# Side-chain swaps in a minibinder against SurE

The target is the 5'-nucleotidase SurE from Pelobacter propionicus.

Target sequence: MHIMVTNDDGIQAPGIQALASALRVLGEVTVVAPDRERSAVGHALTLNSPLRVFELRDGFYAVDGTPTDCVNMGIHSLLPFRPDLIVSGINHGANLGDDVTYSGTVAAAIEATLMGIPAIAVSLATQERSGHFPEAAQIAVRVARQVLSNGLPEDTFLNVNVPDCPAEEIRPPLVTRQGKRSFVGNVIDKTDPRGRKYYWIGSGEADFNDYEGTDFHAINRKHVSITPLHLDLTNYASMKVITTWVF

Starting binder sequence: EDEIEDIILDKQKNFTAFVRIVRYKDGSSKILFMVRNKDGSYFAMPMPPDIEKQFRLFLEFVKELKAQ

Computed backbone of the complex, before any changes:
Amino acid sequence: MHIMVTNDDGIQAPGIQALASALRVLGEVTVVAPDRERSAVGHALTLNSPLRVFELRDGFYAVDGTPTDCVNMGIHSLLPFRPDLIVSGINHGANLGDDVTYSGTVAAAIEATLMGIPAIAVSLATQERSGHFPEAAQIAVRVARQVLSNGLPEDTFLNVNVPDCPAEEIRPPLVTRQGKRSFVGNVIDKTDPRGRKYYWIGSGEADFNDYEGTDFHAINRKHVSITPLHLDLTNYASMKVITTWVF
Amino acid sequence: EDEIEDIILDKQKNFTAFVRIVRYKDGSSKILFMVRNKDGSYFAMPMPPDIEKQFRLFLEFVKELKAQ
Repeated sequence: MHIMVTNDDGIQAPGIQALASALRVLGEVTVVAPDRERSAVGHALTLNSPLRVFELRDGFYAVDGTPTDCVNMGIHSLLPFRPDLIVSGINHGANLGDDVTYSGTVAAAIEATLMGIPAIAVSLATQERSGHFPEAAQIAVRVARQVLSNGLPEDTFLNVNVPDCPAEEIRPPLVTRQGKRSFVGNVIDKTDPRGRKYYWIGSGEADFNDYEGTDFHAINRKHVSITPLHLDLTNYASMKVITTWVF
Repeated sequence: EDEIEDIILDKQKNFTAFVRIVRYKDGSSKILFMVRNKDGSYFAMPMPPDIEKQFRLFLEFVKELKAQ
């Protein structure tokens, strides 16, 4: 079994170190990850320029690119084998609901899935500087073992969020759907010393709807949240509506 | 288990440009365009769908690297 590990926070981050160490019980682990933090880049892919790669130590490759670039480079350029599984994480901070669209952690799992490789994105729902990454890594091993044994449905990856608490407080995993955030943006207009107007958006945290069955509801009650995500963005229900239109 | 063959294209004091051929057990293969730097790092081309374009971009990069 060959497992490739990547992340969003960069190759030196504690989450990926804990993840790579724990996953070795399942097989050979190779880390291909950004040389530095690549927050808020989404699913960005470098196409027309070379990427620099450093082998920091055996099986640890730092890439001067995005998490998506790391997946692409690992599969197509750096590894002499096809990984059986790609695990992205463990992210410092949750990736719940619609936040997945902005996540480099999730984008790496999407890229792997597009290339036909089973993928898991793992995040620790923490706001603290240090967190329970070893505990989250053990959860990731349990999920990875199931994926390696059972496979995943076509064009599907798992988005896993782990509550940041001691192992004995982590409640059983729940299979969840994406929650919806209620974003209340605070746009504040200000005037600079020269009388010119400018605007900025406040950094207030949006509320997630706490509905049973959602990823947010599970995390809020210290359950591991496992959300199967599908790549097909087609809104099939809306096709019936749009088909009645005349173009 | 998988076979790797590196074909040197250009060997300079500070880097070596080469083509890597990877042959998988299932009979498939791929061709990679790479630079190995003296400090142990590598440059590698991303995998676009057009290998001819990829090779042209690689050769331009090697030319720029030689001019440094």

All structures and binding outcomes described here come from computation, not measurement.

## Tyr42Leu and Phe43Asn

On the binder's fourth strand, Tyr42 pairs its backbone with target Val53 and rests against it, while Phe43 lies on target Pro50 and Arg52. What happens when they become leucine and asparagine?

The variant is predicted to bind worse than the reference, meaning the best design so far, here the starting one. It cannot be placed reliably on the target. Losing two aromatic rings probably removes useful packing, but their separate effects are hidden.

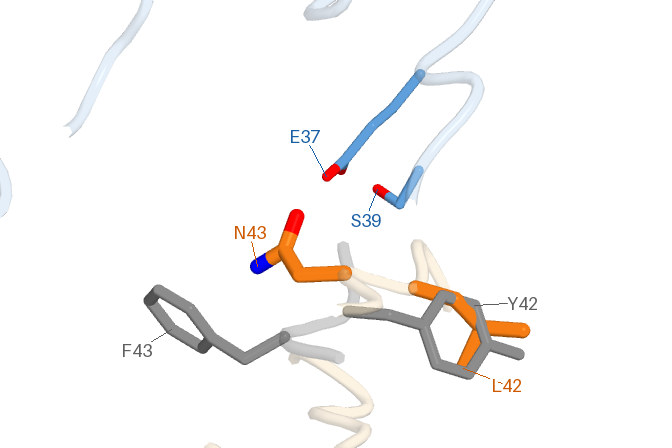
Tyr42Leu and Phe43Asn near target Glu37 and Ser39, with the old binder overlaid on the new pose, old side chains gray, new ones orange and target residues blue. Here and below, any dashes link polar atoms that lie close in one sampled model; the text goes by what most predictions agree on, which may be fewer bonds.

## Leu57Ser

Leu57, in the binder's helix, leans on target Asn48. How does a small, polar serine fare there?

Computed binding goes down, and the binder's position becomes uncertain. Leucine may supply packing against the target loop or help hold the helix in place, and serine has little bulk for either job.

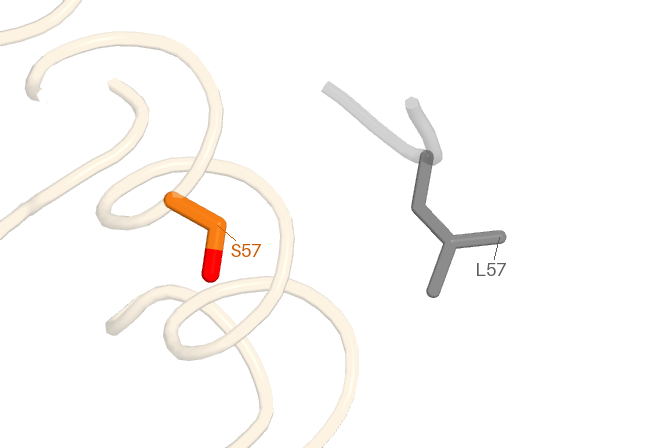
Leu57Ser, with the old binder overlaid on the new pose and no target residue near enough to show.

## Ile4Asn and Tyr24Phe

Binder Ile4 contacts target Pro80, while binder Tyr24 only grazes target Ile75, Leu79, Pro80 and Phe81. What follows from making the first an asparagine and the second a phenylalanine?

This variant is expected to be a weaker binder, with no dependable bound structure to inspect. A polar amide may suit the proline ring less well than isoleucine does, though the missing tyrosine hydroxyl could also matter.

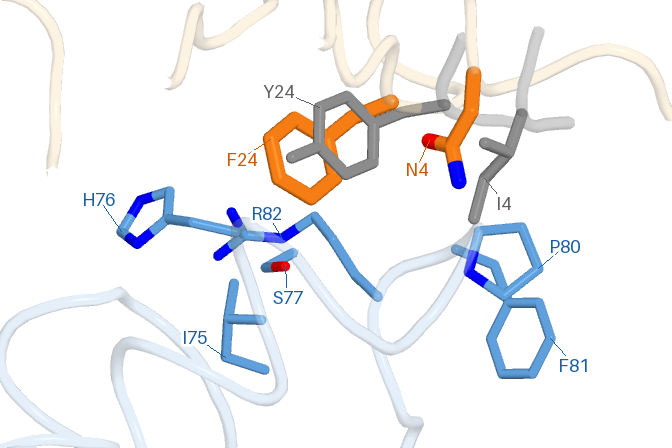
Ile4Asn and Tyr24Phe near target Ile75, Pro80 and Phe81, with the old binder overlaid on the new pose.

## Ala44Phe and Lys53Val

Binder Ala44 shares a backbone hydrogen bond with target Leu51 and touches Met73; binder Lys53 brushes target Asn48. What do phenylalanine at 44 and valine at 53 do?

Predicted binding stays about level, so neither swap is kept. Phe44 retains the backbone bond and reaches target Val53, Met73, Ser77 and Leu78, while Val53 makes no lasting contact. Binder Ile4 and Leu57 lose their packing on the target, which may offset the added contact.

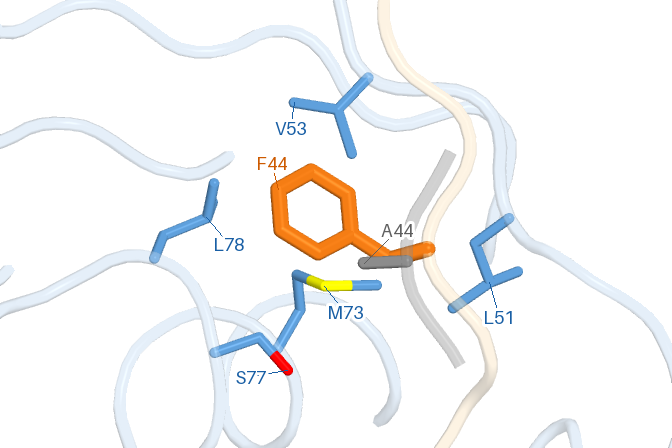
Ala44Phe among target Leu51, Val53, Met73, Ser77 and Leu78.

## Phe43Val

What if the binder's only change is valine in place of Phe43, the ring lying on target Pro50 and Arg52?

The result is a predicted loss, with no trustworthy placement of the binder. Valine is hydrophobic and suits strands, so the likely shortfall is the reach and broad face of the ring.

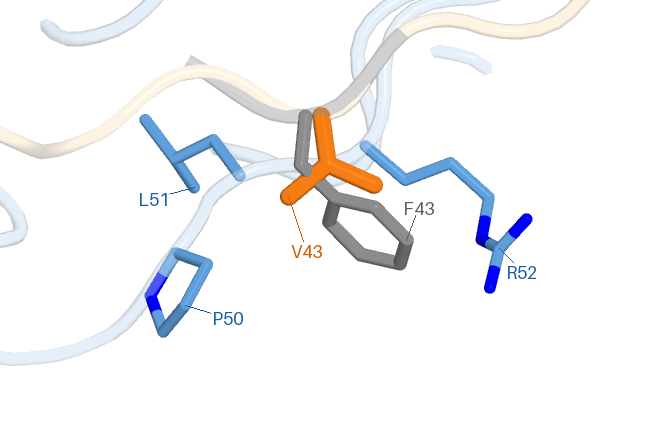
Phe43Val beside target Pro50, Leu51 and Arg52.

## Tyr42Leu

Binder Tyr42 both pairs with and rests against target Val53. How does leucine do here on its own?

The swap is expected to reduce affinity, and it leaves the bound arrangement unclear. Leucine has the same backbone groups available for pairing, which suggests that tyrosine's side chain helps support this strand.

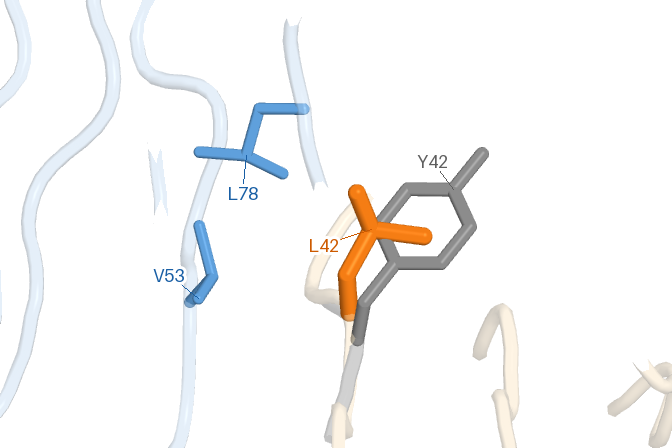
Tyr42Leu near target Val53 and Leu78.

## Pro46Gln

Pro46, in the loop after the binder's fourth strand, sits against target Thr46, Leu47 and Ser49. What comes of a longer, polar glutamine?

Computed binding hardly moves, and the reference stands. Gln46 hydrogen-bonds to target Asp69 and the Thr46 backbone, and contacts Leu47, Leu51 and Met73. The new bonds may only repay the cost of taking polar groups out of water.

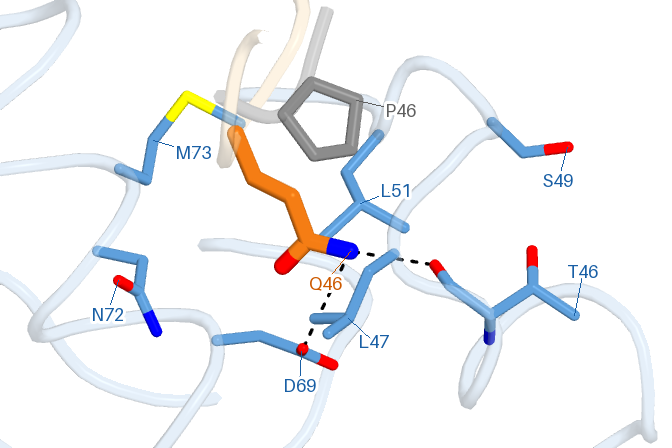
Pro46Gln with target Thr46, Leu47, Leu51, Asp69 and Met73.

## Asp2Tyr and Met34Trp

Asp2, on the binder's first strand, touches target Pro80, whereas Met34 on its third has no consistent target contact. How does the design respond to tyrosine at 2 and tryptophan at 34?

It is predicted to bind far better and becomes the reference. Tyr2 lies against target Pro80, and Trp34 just reaches Ser77 and Leu78. Binder Tyr24 now contacts Pro80 and hydrogen-bonds to its backbone, while binder Lys30 adds a bond to the backbone of target Leu79. An aromatic face plausibly suits proline better than a carboxylate, and tryptophan may fill space at the interface, but neither swap can be credited alone.

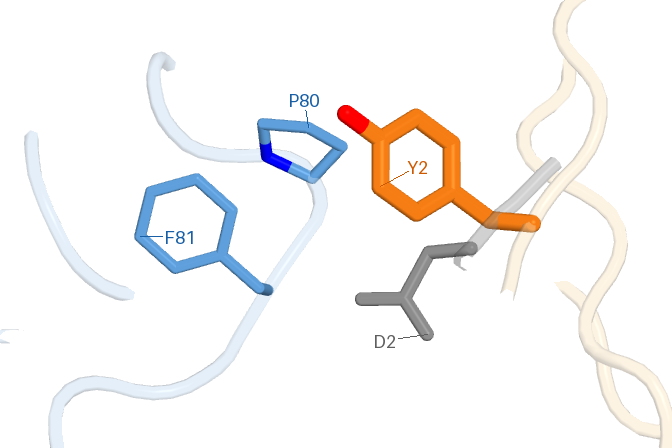
Asp2Tyr next to target Pro80 and Phe81.

## Ala44Ile

In this reference, binder Ala44 meets the target through its backbone bond to Leu51. Does a branched isoleucine change anything?

Expected affinity is about the same, so alanine stays. Ile44 keeps the bond and adds packing on target Val53 and Met73, but binder Met47 loses touch with target Met115. These changes may cancel.

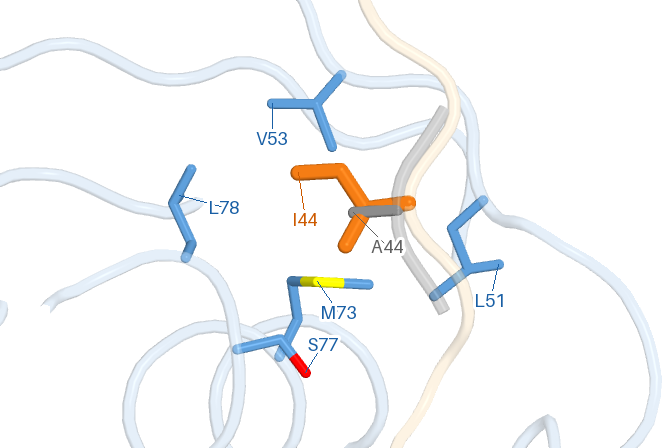
Ala44Ile among target Leu51, Val53, Met73 and Leu78.

## Phe43Asp and Ala44Ile

Binder Phe43 covers target Pro50 and the positively charged Arg52, next to the bond between binder Ala44 and target Leu51. What does aspartate at 43 bring, together with isoleucine at 44?

The pair is expected to reduce affinity. Asp43 forms a salt bridge with Arg52, and Ile44 contacts target Met73 and Leu78. However, the ring's packing is gone, and Arg52 loses its salt bridge to binder Asp39 and its hydrogen bond to binder Ser41. Since Ala44Ile alone is neutral on this reference, aspartate is the likely cause, apparently displacing partners the arginine already has.

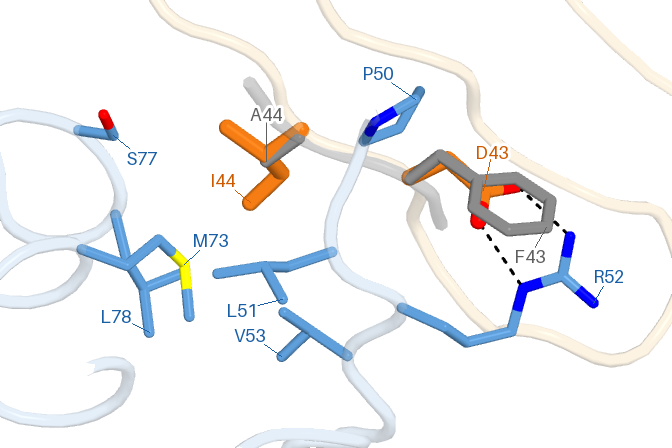
Phe43Asp and Ala44Ile with target Pro50, Arg52, Met73 and Leu78.

## Pro46Met

How does a flexible, nonpolar methionine compare with binder Pro46, which rests on target Thr46, Leu47 and Ser49?

There is no clear predicted gain or loss, and proline remains. Met46 extends to target Leu51, Asp69, Asn72 and Met73, while binder Met45 loses its backbone bond to target Ser77 and binder Met47 leaves target His76 and Met115. The loop seems to trade one set of contacts for another.

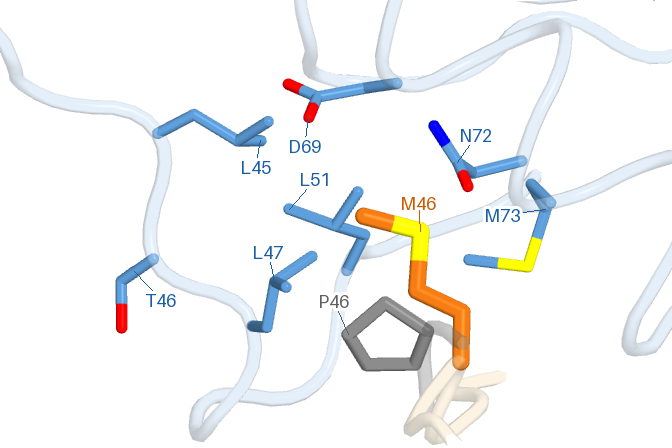
Pro46Met near target Leu51, Asp69, Asn72 and Met73.

## Lys53Tyr

Lys53, on the binder's helix, makes only glancing contact with target Asn48. What is the effect of tyrosine there?

The variant is predicted to bind about as well as the reference and is set aside. Tyr53 also just skims Asn48, so the position is probably too peripheral for a ring to help.

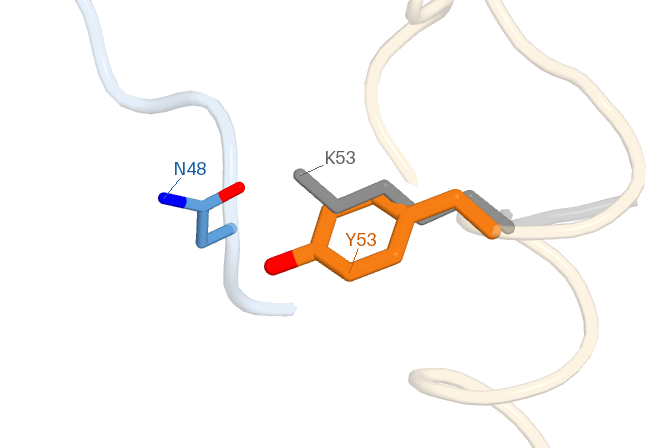
Lys53Tyr near target Asn48.

## Pro48Gly

Binder Pro48 is a loop residue that scarcely reaches target His76. What happens when rigid proline gives way to glycine?

Computed binding goes up slightly, making this the reference. Gly48 has no regular target contact, but packing appears between binder Lys30 and target His76, binder Ala44 and target Met73, and binder Met45 and target Asn48. A freer loop may let its neighbors settle, although Met45 gives up its backbone bond to target Ser77.

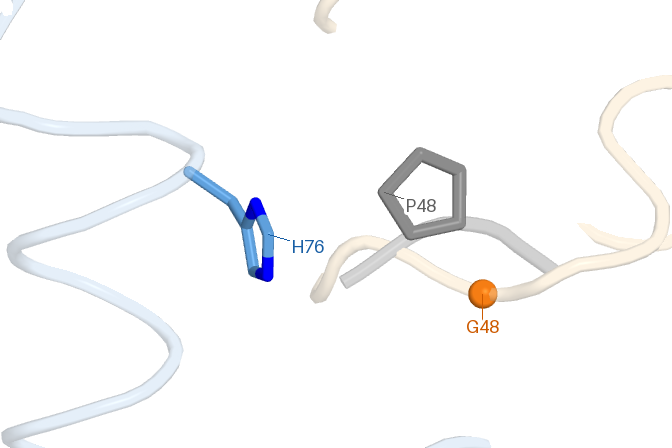
Pro48Gly near target His76.

## Ala44Trp and Met47His

Binder Ala44 now touches target Met73 as well as pairing with Leu51, and binder Met47 lies on target His76. How do tryptophan at 44 and histidine at 47 fare?

Together they give a slight predicted loss. Trp44 keeps the pairing and contacts target Val53, Met73 and Ser77, and His47 still meets His76. Binder Lys30, though, loses its bonds to the backbones of target Ile75 and Leu79. The bulky indole may nudge the partners out of alignment, but the histidine could share responsibility.

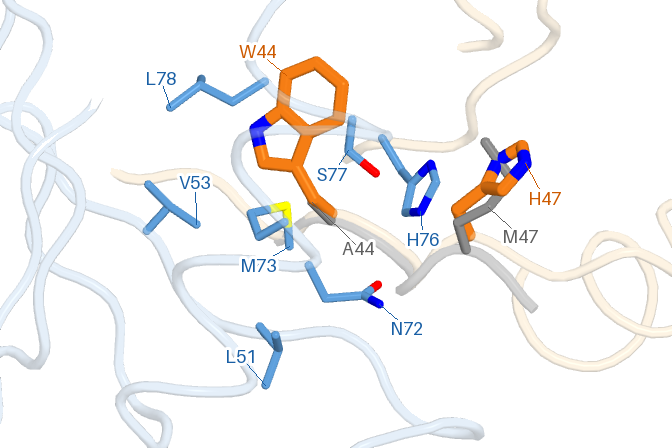
Ala44Trp and Met47His with target Val53, Met73, His76 and Ser77.

## Ala44Ile with Gly48 in place

Binder Ala44 pairs with target Leu51 and offers Met73 only a methyl group. What does isoleucine do now that the reference carries Gly48?

This variant is expected to be a much stronger binder and takes over as the reference. Ile44 holds the backbone bond and fits against target Val53, Met73 and Leu78, a nonpolar patch suited to a branched hydrocarbon. The same swap is neutral with Pro48 in the binder, so the looser loop may let isoleucine seat properly. The contacts alone do not explain so large a difference.

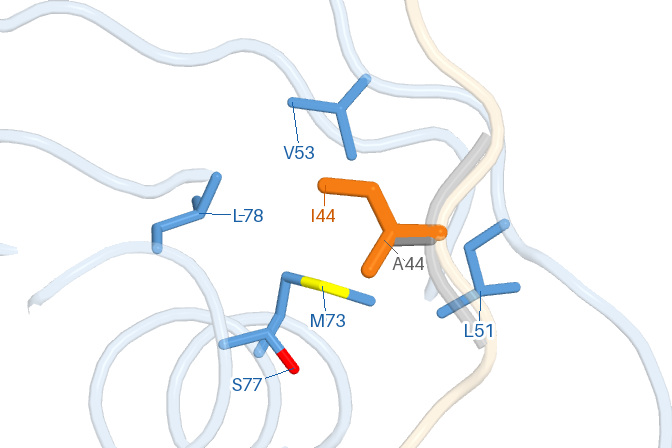
Ala44Ile with target Leu51, Val53, Met73 and Leu78.

## Trp34Met and Phe43Leu

Binder Trp34 now rests on target Leu78, and binder Phe43 on target Arg52. What results from restoring methionine at 34 and putting leucine at 43?

The design is predicted to bind worse. Met34 makes no stable target contact, and although Leu43 still touches Arg52, the salt bridge from binder Asp39 disappears. Either ring may supply packing that its smaller replacement cannot.

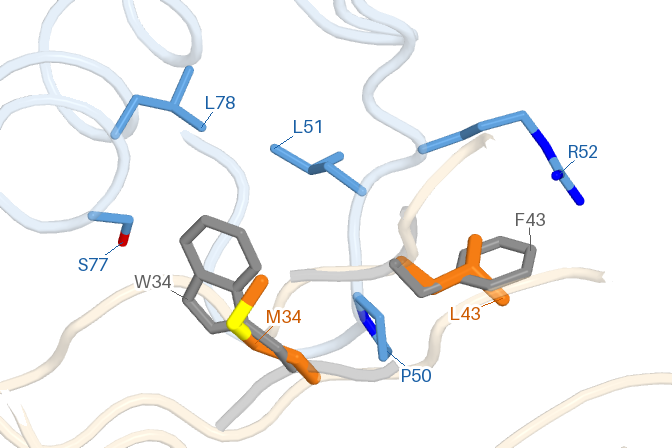
Trp34Met and Phe43Leu near target Pro50, Arg52, Ser77 and Leu78.

## Tyr24Phe and Leu32Tyr

Binder Tyr24 lies on target Pro80 and hydrogen-bonds to its backbone, while binder Leu32 touches target Ser77. What if they become phenylalanine and tyrosine, respectively?

Computed binding goes down. Phe24 keeps the packing without the bond. Tyr32 contacts target His76, Ser77 and Leu79 and bonds to the Leu79 backbone, but binder Lys30 loses its bonds to the backbones of target Ile75, His76 and Leu79. Tyr32 may crowd the lysine out, though this variant does not separate the two swaps.

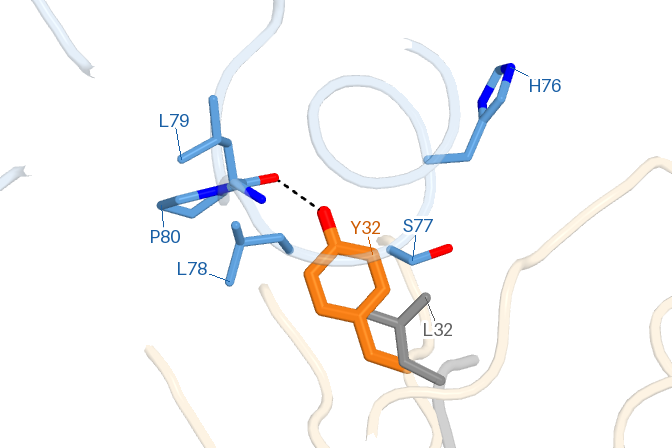
Leu32Tyr beside target His76, Ser77 and Leu79.

## Tyr24Val

What happens if valine alone replaces binder Tyr24, with its packing and hydrogen bond at target Pro80?

Predicted affinity is essentially unchanged, and the reference is retained. Val24 hardly reaches Pro80, but binder Val22 now contacts it and binder Tyr2 gains target Phe81. These neighbors may compensate, suggesting that the Tyr24 hydrogen bond is dispensable.

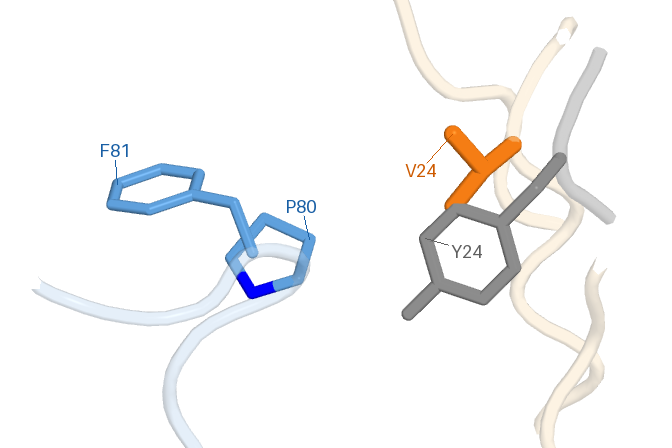
Tyr24Val near target Pro80 and Phe81.

## The final design and what SurE favors

The best design carries Asp2Tyr, Met34Trp, Ala44Ile and Pro48Gly, and is predicted to bind far better than the start.

Final binder sequence: EYEIEDIILDKQKNFTAFVRIVRYKDGSSKILFWVRNKDGSYFIMPMGPDIEKQFRLFLEFVKELKAQ

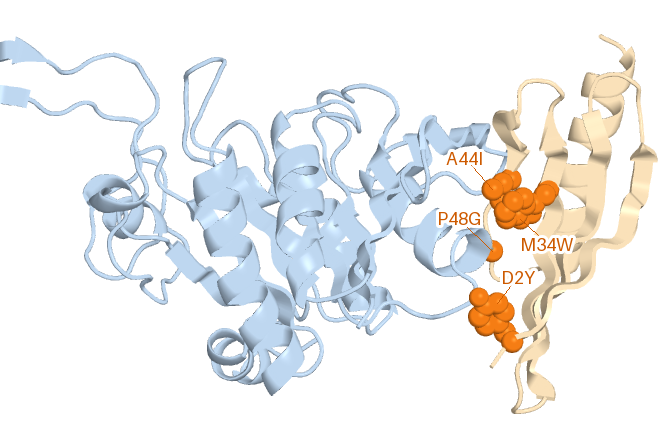
The final complex, with the target pale blue, the binder pale orange and side chains that differ from the start as orange spheres.

The predictions favor a binder strand whose positions 42 and 44 pair with the backbone of target Val53 and Leu51. They prefer aromatic rings at 42 and 43, with Phe43 against target Arg52 and binder Asp39 and Ser41 as that arginine's polar partners. At binder position 44, isoleucine suits the patch of target Val53, Met73 and Leu78, though its benefit appears only with Gly48 in the binder's loop.

Around this strand, they favor binder Tyr2 and Trp34 together, on target Pro80 and Leu78 respectively, and binder Leu57 against target Asn48. Binder Lys30 appears to need room to reach the backbone of target Ile75, His76 and Leu79.

The predictions argue against smaller, nonaromatic residues at binder positions 42 and 43 and serine at 57. Less certainly, they disfavor tyrosine at 32 and tryptophan at 44, each seen only with a second swap. Valine at 24 and the swaps tried at 46 and 53 change little. Extra contacts often bring no predicted gain when existing ones are lost in exchange.